Mutating a minibinder against an ArsR family regulator

The target is an ArsR family transcriptional regulator from Deinococcales.

Target sequence: MITLTVPSVLDQLKALAQDTRYDLVRHLAQGEHCVCDLEALLNLPQSKVSYHLNILKEAGLVTSEQRGKNMYYALSREPFFRLGGQLLLDLFPELPPLTHQSKSVC

Starting binder sequence: SNSSSSAEAEKAARLGAQALKDFLRFNPGASDEEILAEMLAMVEELDEPAEWEEMVRKFVEILEERGLEAVARRLLRRVAEMRS

Predicted starting complex, target first:
Amino acid sequence: MITLTVPSVLDQLKALAQDTRYDLVRHLAQGEHCVCDLEALLNLPQSKVSYHLNILKEAGLVTSEQRGKNMYYALSREPFFRLGGQLLLDLFPELPPLTHQSKSVC
Amino acid sequence: SNSSSSAEAEKAARLGAQALKDFLRFNPGASDEEILAEMLAMVEELDEPAEWEEMVRKFVEILEERGLEAVARRLLRRVAEMRS
Repeated sequence: MITLTVPSVLDQLKALAQDTRYDLVRHLAQGEHCVCDLEALLNLPQSKVSYHLNILKEAGLVTSEQRGKNMYYALSREPFFRLGGQLLLDLFPELPPLTHQSKSVC
Repeated sequence: SNSSSSAEAEKAARLGAQALKDFLRFNPGASDEEILAEMLAMVEELDEPAEWEEMVRKFVEILEERGLEAVARRLLRRVAEMRS
């Protein structure tokens, strides 16, 4: 049961397919933020923001770091750059073969 | 959404529980009303009443561990009203 699951393209799309989570990603694309900044930017309760950030984090789309009394979140950029390509490979497997899918970024 | 599965309900409940624990840690002076409002905001994100029960159960456990039984009772009352 517990293997370290790698989030699928579908898992990442599901994580992004919600208004609050998309707004969070848009703000984090501009730079890292603490939870309090995101509360103010979205005008939402802390727990709701944290709940959605945890969904994004579990999908591998954000990272977090505690700095003193604050938790900071940052976008994981690489998954977003790969997302379109991974979708295309899922839909059109006859496109150029990937020589090293387990380690290649390209 | 096709999130009626038990596995998705457990995931939402686990993530909600973590968010509640974080809220309590970062806001030790929060009033009972503020704590209640935070939990209800998270329940609001759930589509199915079965998902509510899983998350609320975890919230009650957390509240009772911290001596917040009155808040737990208020939560249960408010969720029951939402289901009617």

All structures and binding effects described here come from computation and should not be taken as experimental results.

We begin with Phe23Tyr, in the binder's first helix. The variant ranks about level with the starting design, which remains our reference. Both rings rest against the target's Gln46, and the added hydroxyl finds no partner there. A salt bridge appears between binder Glu8 and target Lys14, without a net predicted gain.

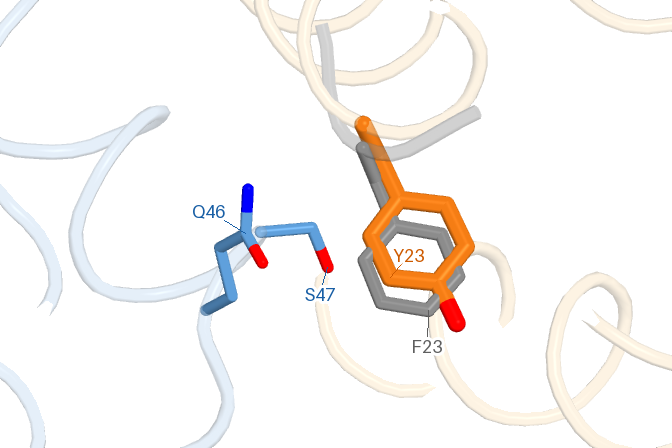
Phe23Tyr beside target Gln46 and Ser47, with the old side chain in gray, the new one in orange and target residues in blue. Throughout, dashed lines are the polar contacts of just the one model drawn; the discussion ignores those that don't recur across predictions.

Next, Ala19Glu is paired with Glu45Val. Computed binding drops sharply, and the model cannot place the binder reliably. In the reference, Ala19 lies against target Ser50 and Tyr51, while Glu45, in the second helix, hydrogen-bonds to target Gln18 and His52 and forms a salt bridge with Lys48. Crowding at 19 or losing those polar bonds could each explain the result.

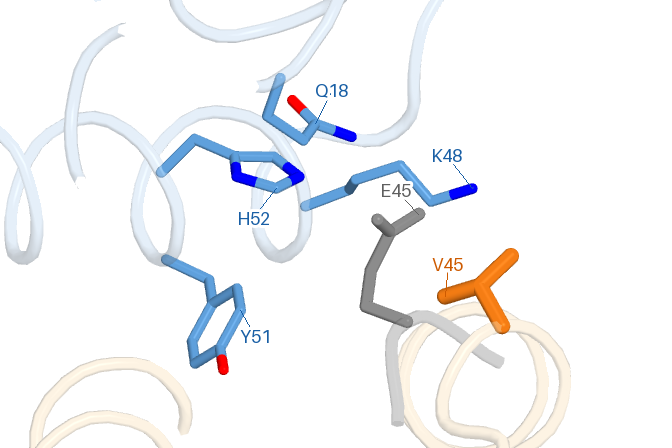
Glu45Val, laid onto the earlier design's pose, with target Gln18, Lys48, Tyr51 and His52.

Now take Leu15Glu, in the first helix. This variant ranks far lower, with no dependable bound arrangement. The leucine covers target Tyr51, Asn54 and Ile55. A carboxylate is probably costly to bury on this largely nonpolar patch, especially with the target's Glu58 nearby.

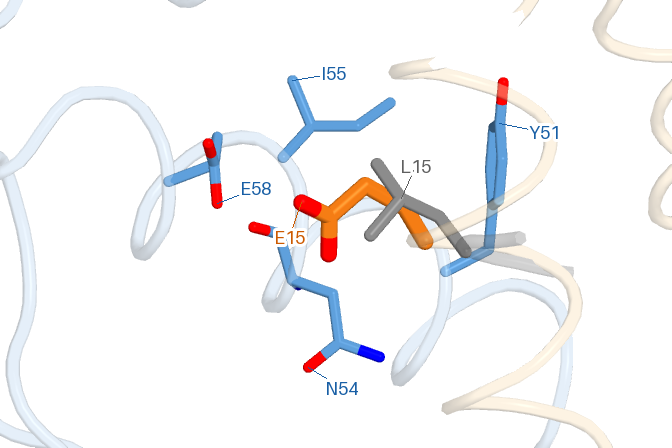
Leu15Glu with target Tyr51, Asn54, Ile55 and Glu58.

Ala37His and Glu45Asp come together in the second helix. The pair comes out ahead in the prediction and becomes the reference. Ala37 had no steady target contact, and the histidine only grazes target Pro45. Asp45 keeps the bonds to target Lys48 and His52 but gives up the contacts with Gln18 and Tyr51. Binder Ala41 now meets target Lys48, while binder Phe26 loses its hold on target Lys69. The shorter acid may let the helix sit closer, although we cannot divide the credit between the mutations.

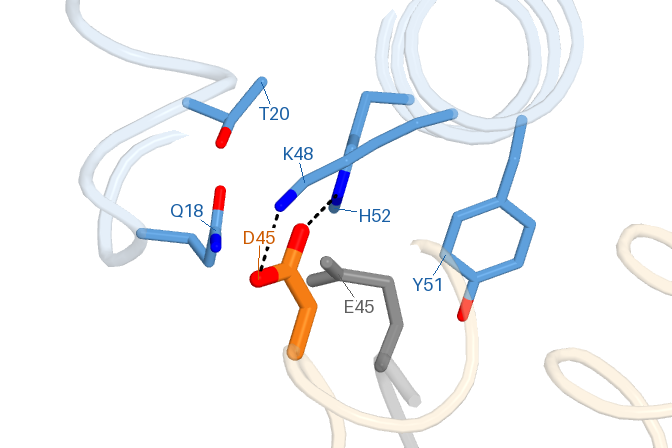
Glu45Asp with target Gln18, Thr20, Lys48, Tyr51 and His52.

At the same position, we turn to Asp45His. The predicted loss is large, and the binder has no clear placement. Histidine is bulkier and lacks the negative charge that paired with target Lys48. Since this mutation stands alone, it suggests that the site beside target Lys48 and His52 favors an acid.

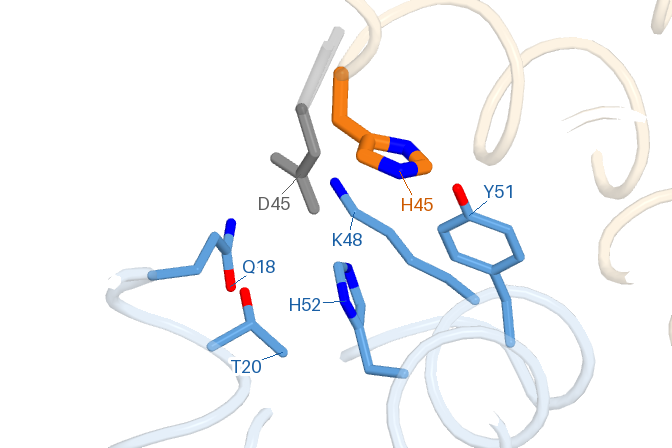
Asp45His with target Gln18, Thr20, Lys48, Tyr51 and His52.

Glu8Ala and Glu38Ala replace one acid in each of the first two helices. Computed binding hardly moves, and the reference stays. Position 8 loses its salt bridge to target Lys14. Glu38 had hydrogen-bonded to both the side chain and backbone of target Ser47, whereas alanine keeps just a backbone bond. New contacts elsewhere, including binder Leu46 against target Tyr51, may compensate. Neither glutamate appears indispensable.

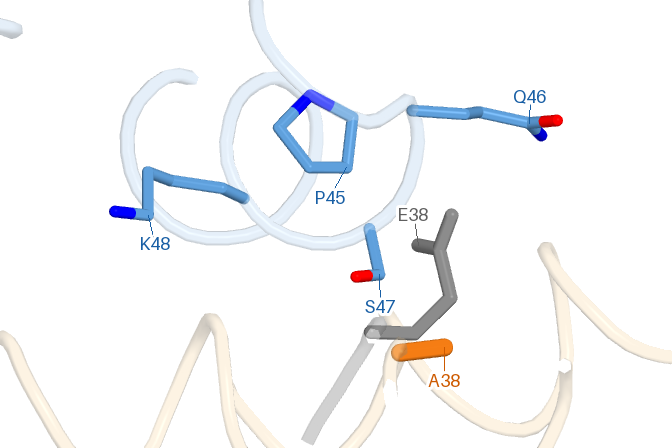
Glu38Ala with target Pro45, Gln46, Ser47 and Lys48.

The next variant combines Glu38Trp with Leu46Lys. It is expected to be a much weaker binder, and its docking is uncertain. Tryptophan may be too large for the space by target Pro45 and Ser47. Lysine, in the binder loop where leucine just brushed target Tyr51, might bring an unwelcome charge toward the target's Lys48. Either could be responsible.

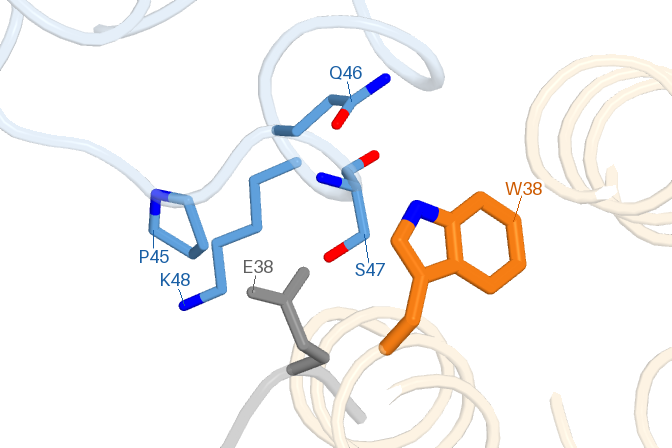
Glu38Trp with target Pro45, Gln46, Ser47 and Lys48.

With Glu38Arg and Asp45Tyr, the design falls far behind in the prediction. No trustworthy complex emerges. The pair removes the acids that bonded to target Ser47, Lys48 and His52, and installs larger side chains. Given the histidine result, the mutation at 45 could be enough, so we learn little about arginine itself.

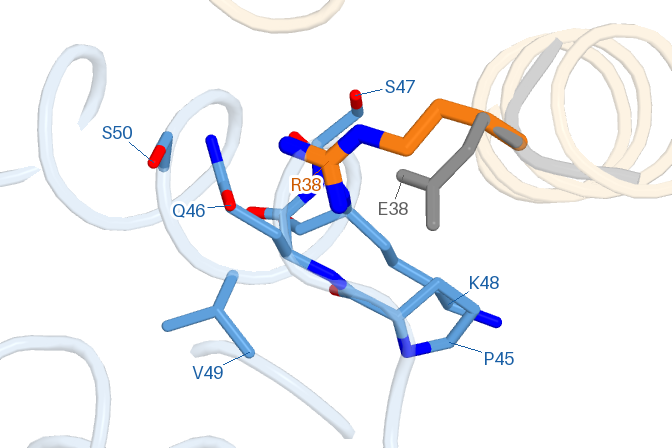
Glu38Arg, laid onto the earlier design's pose, with target Pro45, Gln46, Ser47, Lys48, Val49 and Ser50.

Back in the first helix, consider Leu15Ser. It ranks higher, and we carry it forward. Leucine touched target Tyr51, Asn54, Ile55 and Glu58. Serine keeps the Tyr51 contact and makes a backbone hydrogen bond with Asn54, while binder Lys11 gains a salt bridge to target Asp11. So a large hydrophobe seems unnecessary here. Unlike glutamate, a small neutral residue may allow a close approach without burying a charge.

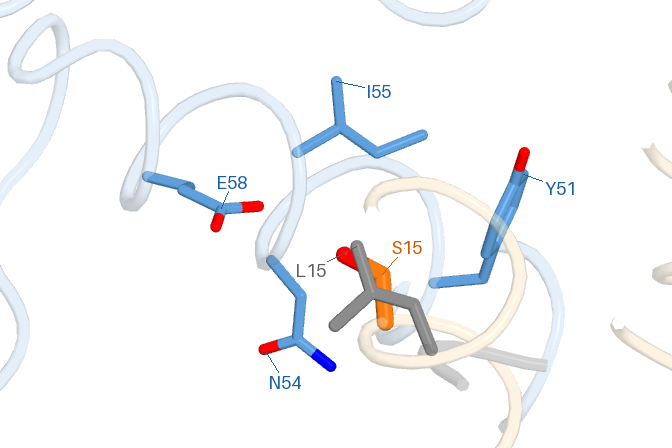
Leu15Ser with target Tyr51, Asn54, Ile55 and Glu58.

Phe26Asp arrives together with Val71Leu. Computed binding goes up, making this the new reference. At the end of the first helix, a ring that only skimmed target Gln46 and Lys69 gives way to an aspartate that hydrogen-bonds to Gln46. Binder Ser15 also gains contact with target Ile55, and binder Leu46 with target Tyr51. Position 71, in the fourth helix, has no steady target contact either way. The new hydrogen bond is the visible explanation, but leucine could contribute through the binder's fold.

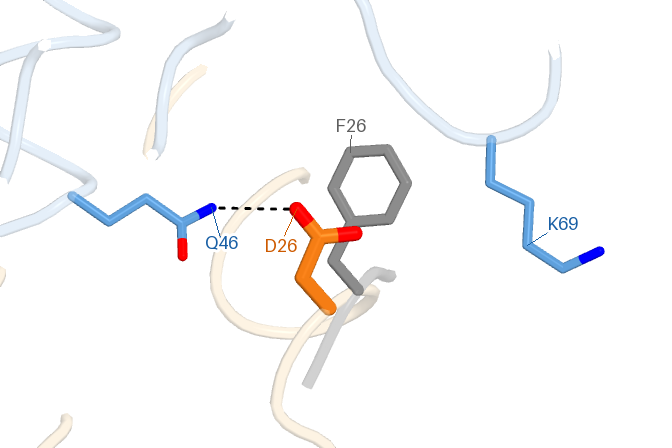
Phe26Asp with target Gln46 and Lys69.

Then comes Ala12Val, in the first helix. This variant ranks much lower. Both residues lie against target Tyr51, so the contacts do not explain the drop. Valine branches close to the backbone and suits helices less well than alanine, which is one possible cause.

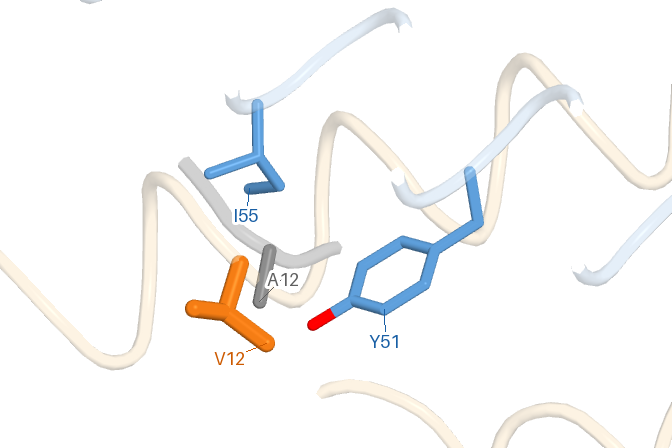
Ala12Val with target Tyr51 and Ile55.

Glu10Ala and Leu46Val together give a predicted gain, and both enter the reference. Position 10, in the first helix, has no lasting target contact before or after. In the loop, valine meets target Tyr51 as leucine did, while binder Ala12 eases away from that ring. Alanine may steady the helix, or valine may fit the loop better, but the contacts offer no clear answer.

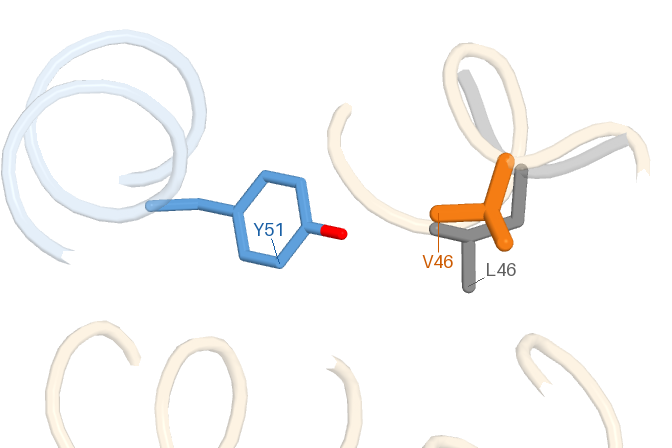
Leu46Val with target Tyr51.

For Ala12Lys with Arg14Tyr, both in the first helix, the ranking is essentially unchanged, so we keep the reference. Where alanine made only glancing contact with target Tyr51, lysine lies along both Tyr51 and Ile55. Meanwhile, position 14 loses its salt bridge to target Glu58, and binder Lys11 leaves target Ile55. Gains and losses may cancel. Notice that a long, unbranched side chain fits at 12, so size alone is unlikely to explain the valine result.

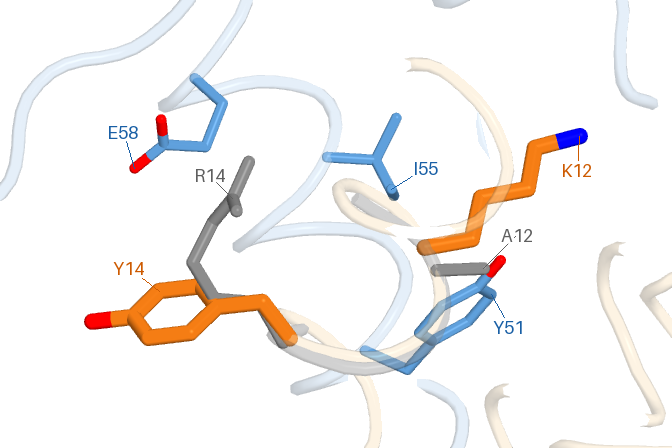
Ala12Lys and Arg14Tyr with target Tyr51, Ile55 and Glu58.

One helical turn from position 12, we have Gly16Met. Computed binding goes down steeply. Glycine scarcely reaches target Tyr51, and methionine does press against it. However, binder Lys11 and Ser15 both lose target Ile55, and binder Val46 loses target Tyr51. The added bulk seems to wedge the surfaces apart, displacing the contacts around it.

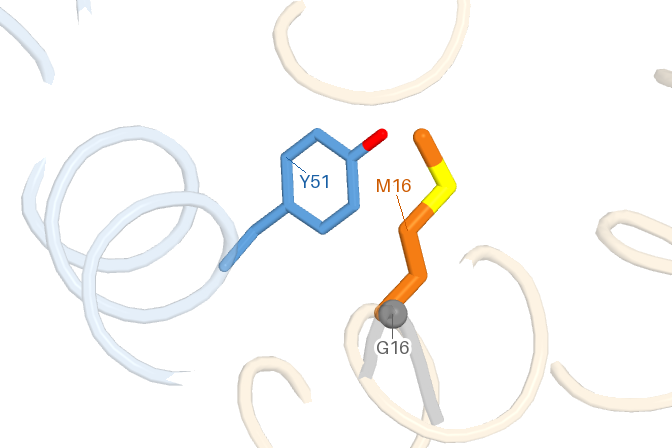
Gly16Met with target Tyr51.

In the second helix, Glu38Thr is combined with Asp45Ser. The result is a large predicted loss, with no settled binding position. The glutamate that bonded to target Ser47 is gone, and serine cannot replace the salt bridge to target Lys48. Because alanine was tolerated at 38, suspicion falls on the missing charge at 45, though threonine may also matter.

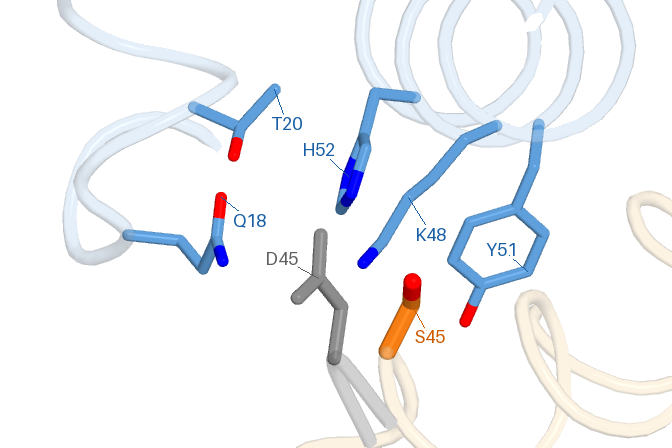
Asp45Ser with target Gln18, Thr20, Lys48, Tyr51 and His52.

Also in the second helix is Met42Tyr. The variant is expected to bind far more weakly, and the model finds no convincing way to dock it. Methionine nestles against target Ser47 and Tyr51. Its flexible, nonpolar chain can probably follow that surface in a way that a rigid ring cannot.

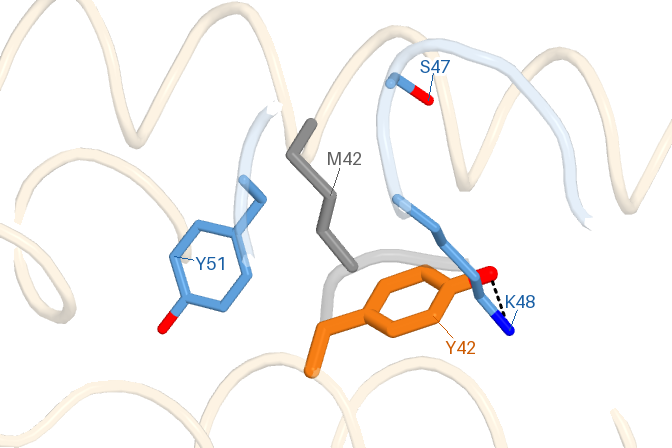
Met42Tyr with target Ser47, Lys48 and Tyr51.

The best design overall is therefore the reference reached with Glu10Ala and Leu46Val, which also carries Leu15Ser, Phe26Asp, Ala37His, Glu45Asp and Val71Leu. It ranks far higher than the starting design, and its interface is predicted with confidence.

Final binder sequence: SNSSSSAEAAKAARSGAQALKDFLRDNPGASDEEILHEMLAMVEDVDEPAEWEEMVRKFVEILEERGLEALARRLLRRVAEMRS

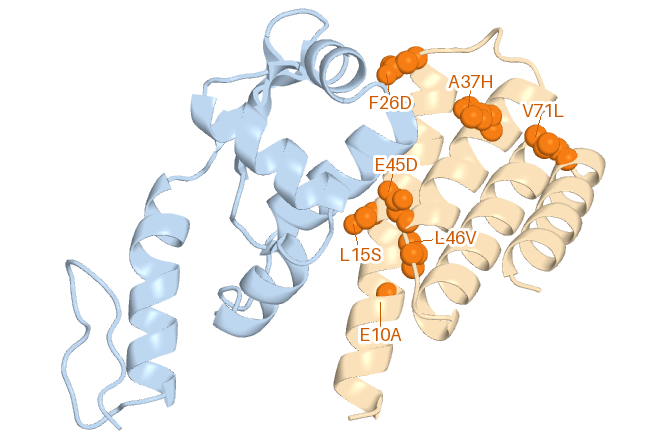
The whole final complex, with the target in pale blue, the binder in pale orange and side chains that differ from the start as orange spheres.

So what does this target want? The predictions favor an acid at binder position 45, facing target Lys48 and His52. Aspartate is present in the best design, with binder Glu44 also pairing with Lys48. Every variant without an acid at 45 ranks far lower, although only histidine is tested alone.

Around target Tyr51, they favor a close fit of small or flexible, mostly uncharged residues: the binder's Ser15, Gly16, Ala19, Met42, Val46 and Met55. Valine at 12, glutamate at 15, methionine at 16 and tyrosine at 42 each bring a large predicted loss on their own and are the clearest things to avoid.

Toward the edges, the favored design offers polar partners. Binder Asp26 and Asn27 hydrogen-bond to target Gln46, with binder Phe23 resting alongside. Binder Glu38 bonds to target Ser47, and binder Arg14 pairs with target Glu58. Those last two appear negotiable, since each can be replaced in a double mutant with little computed change. The predictions above all favor keeping the acid at 45 and leaving the target's Tyr51 uncrowded.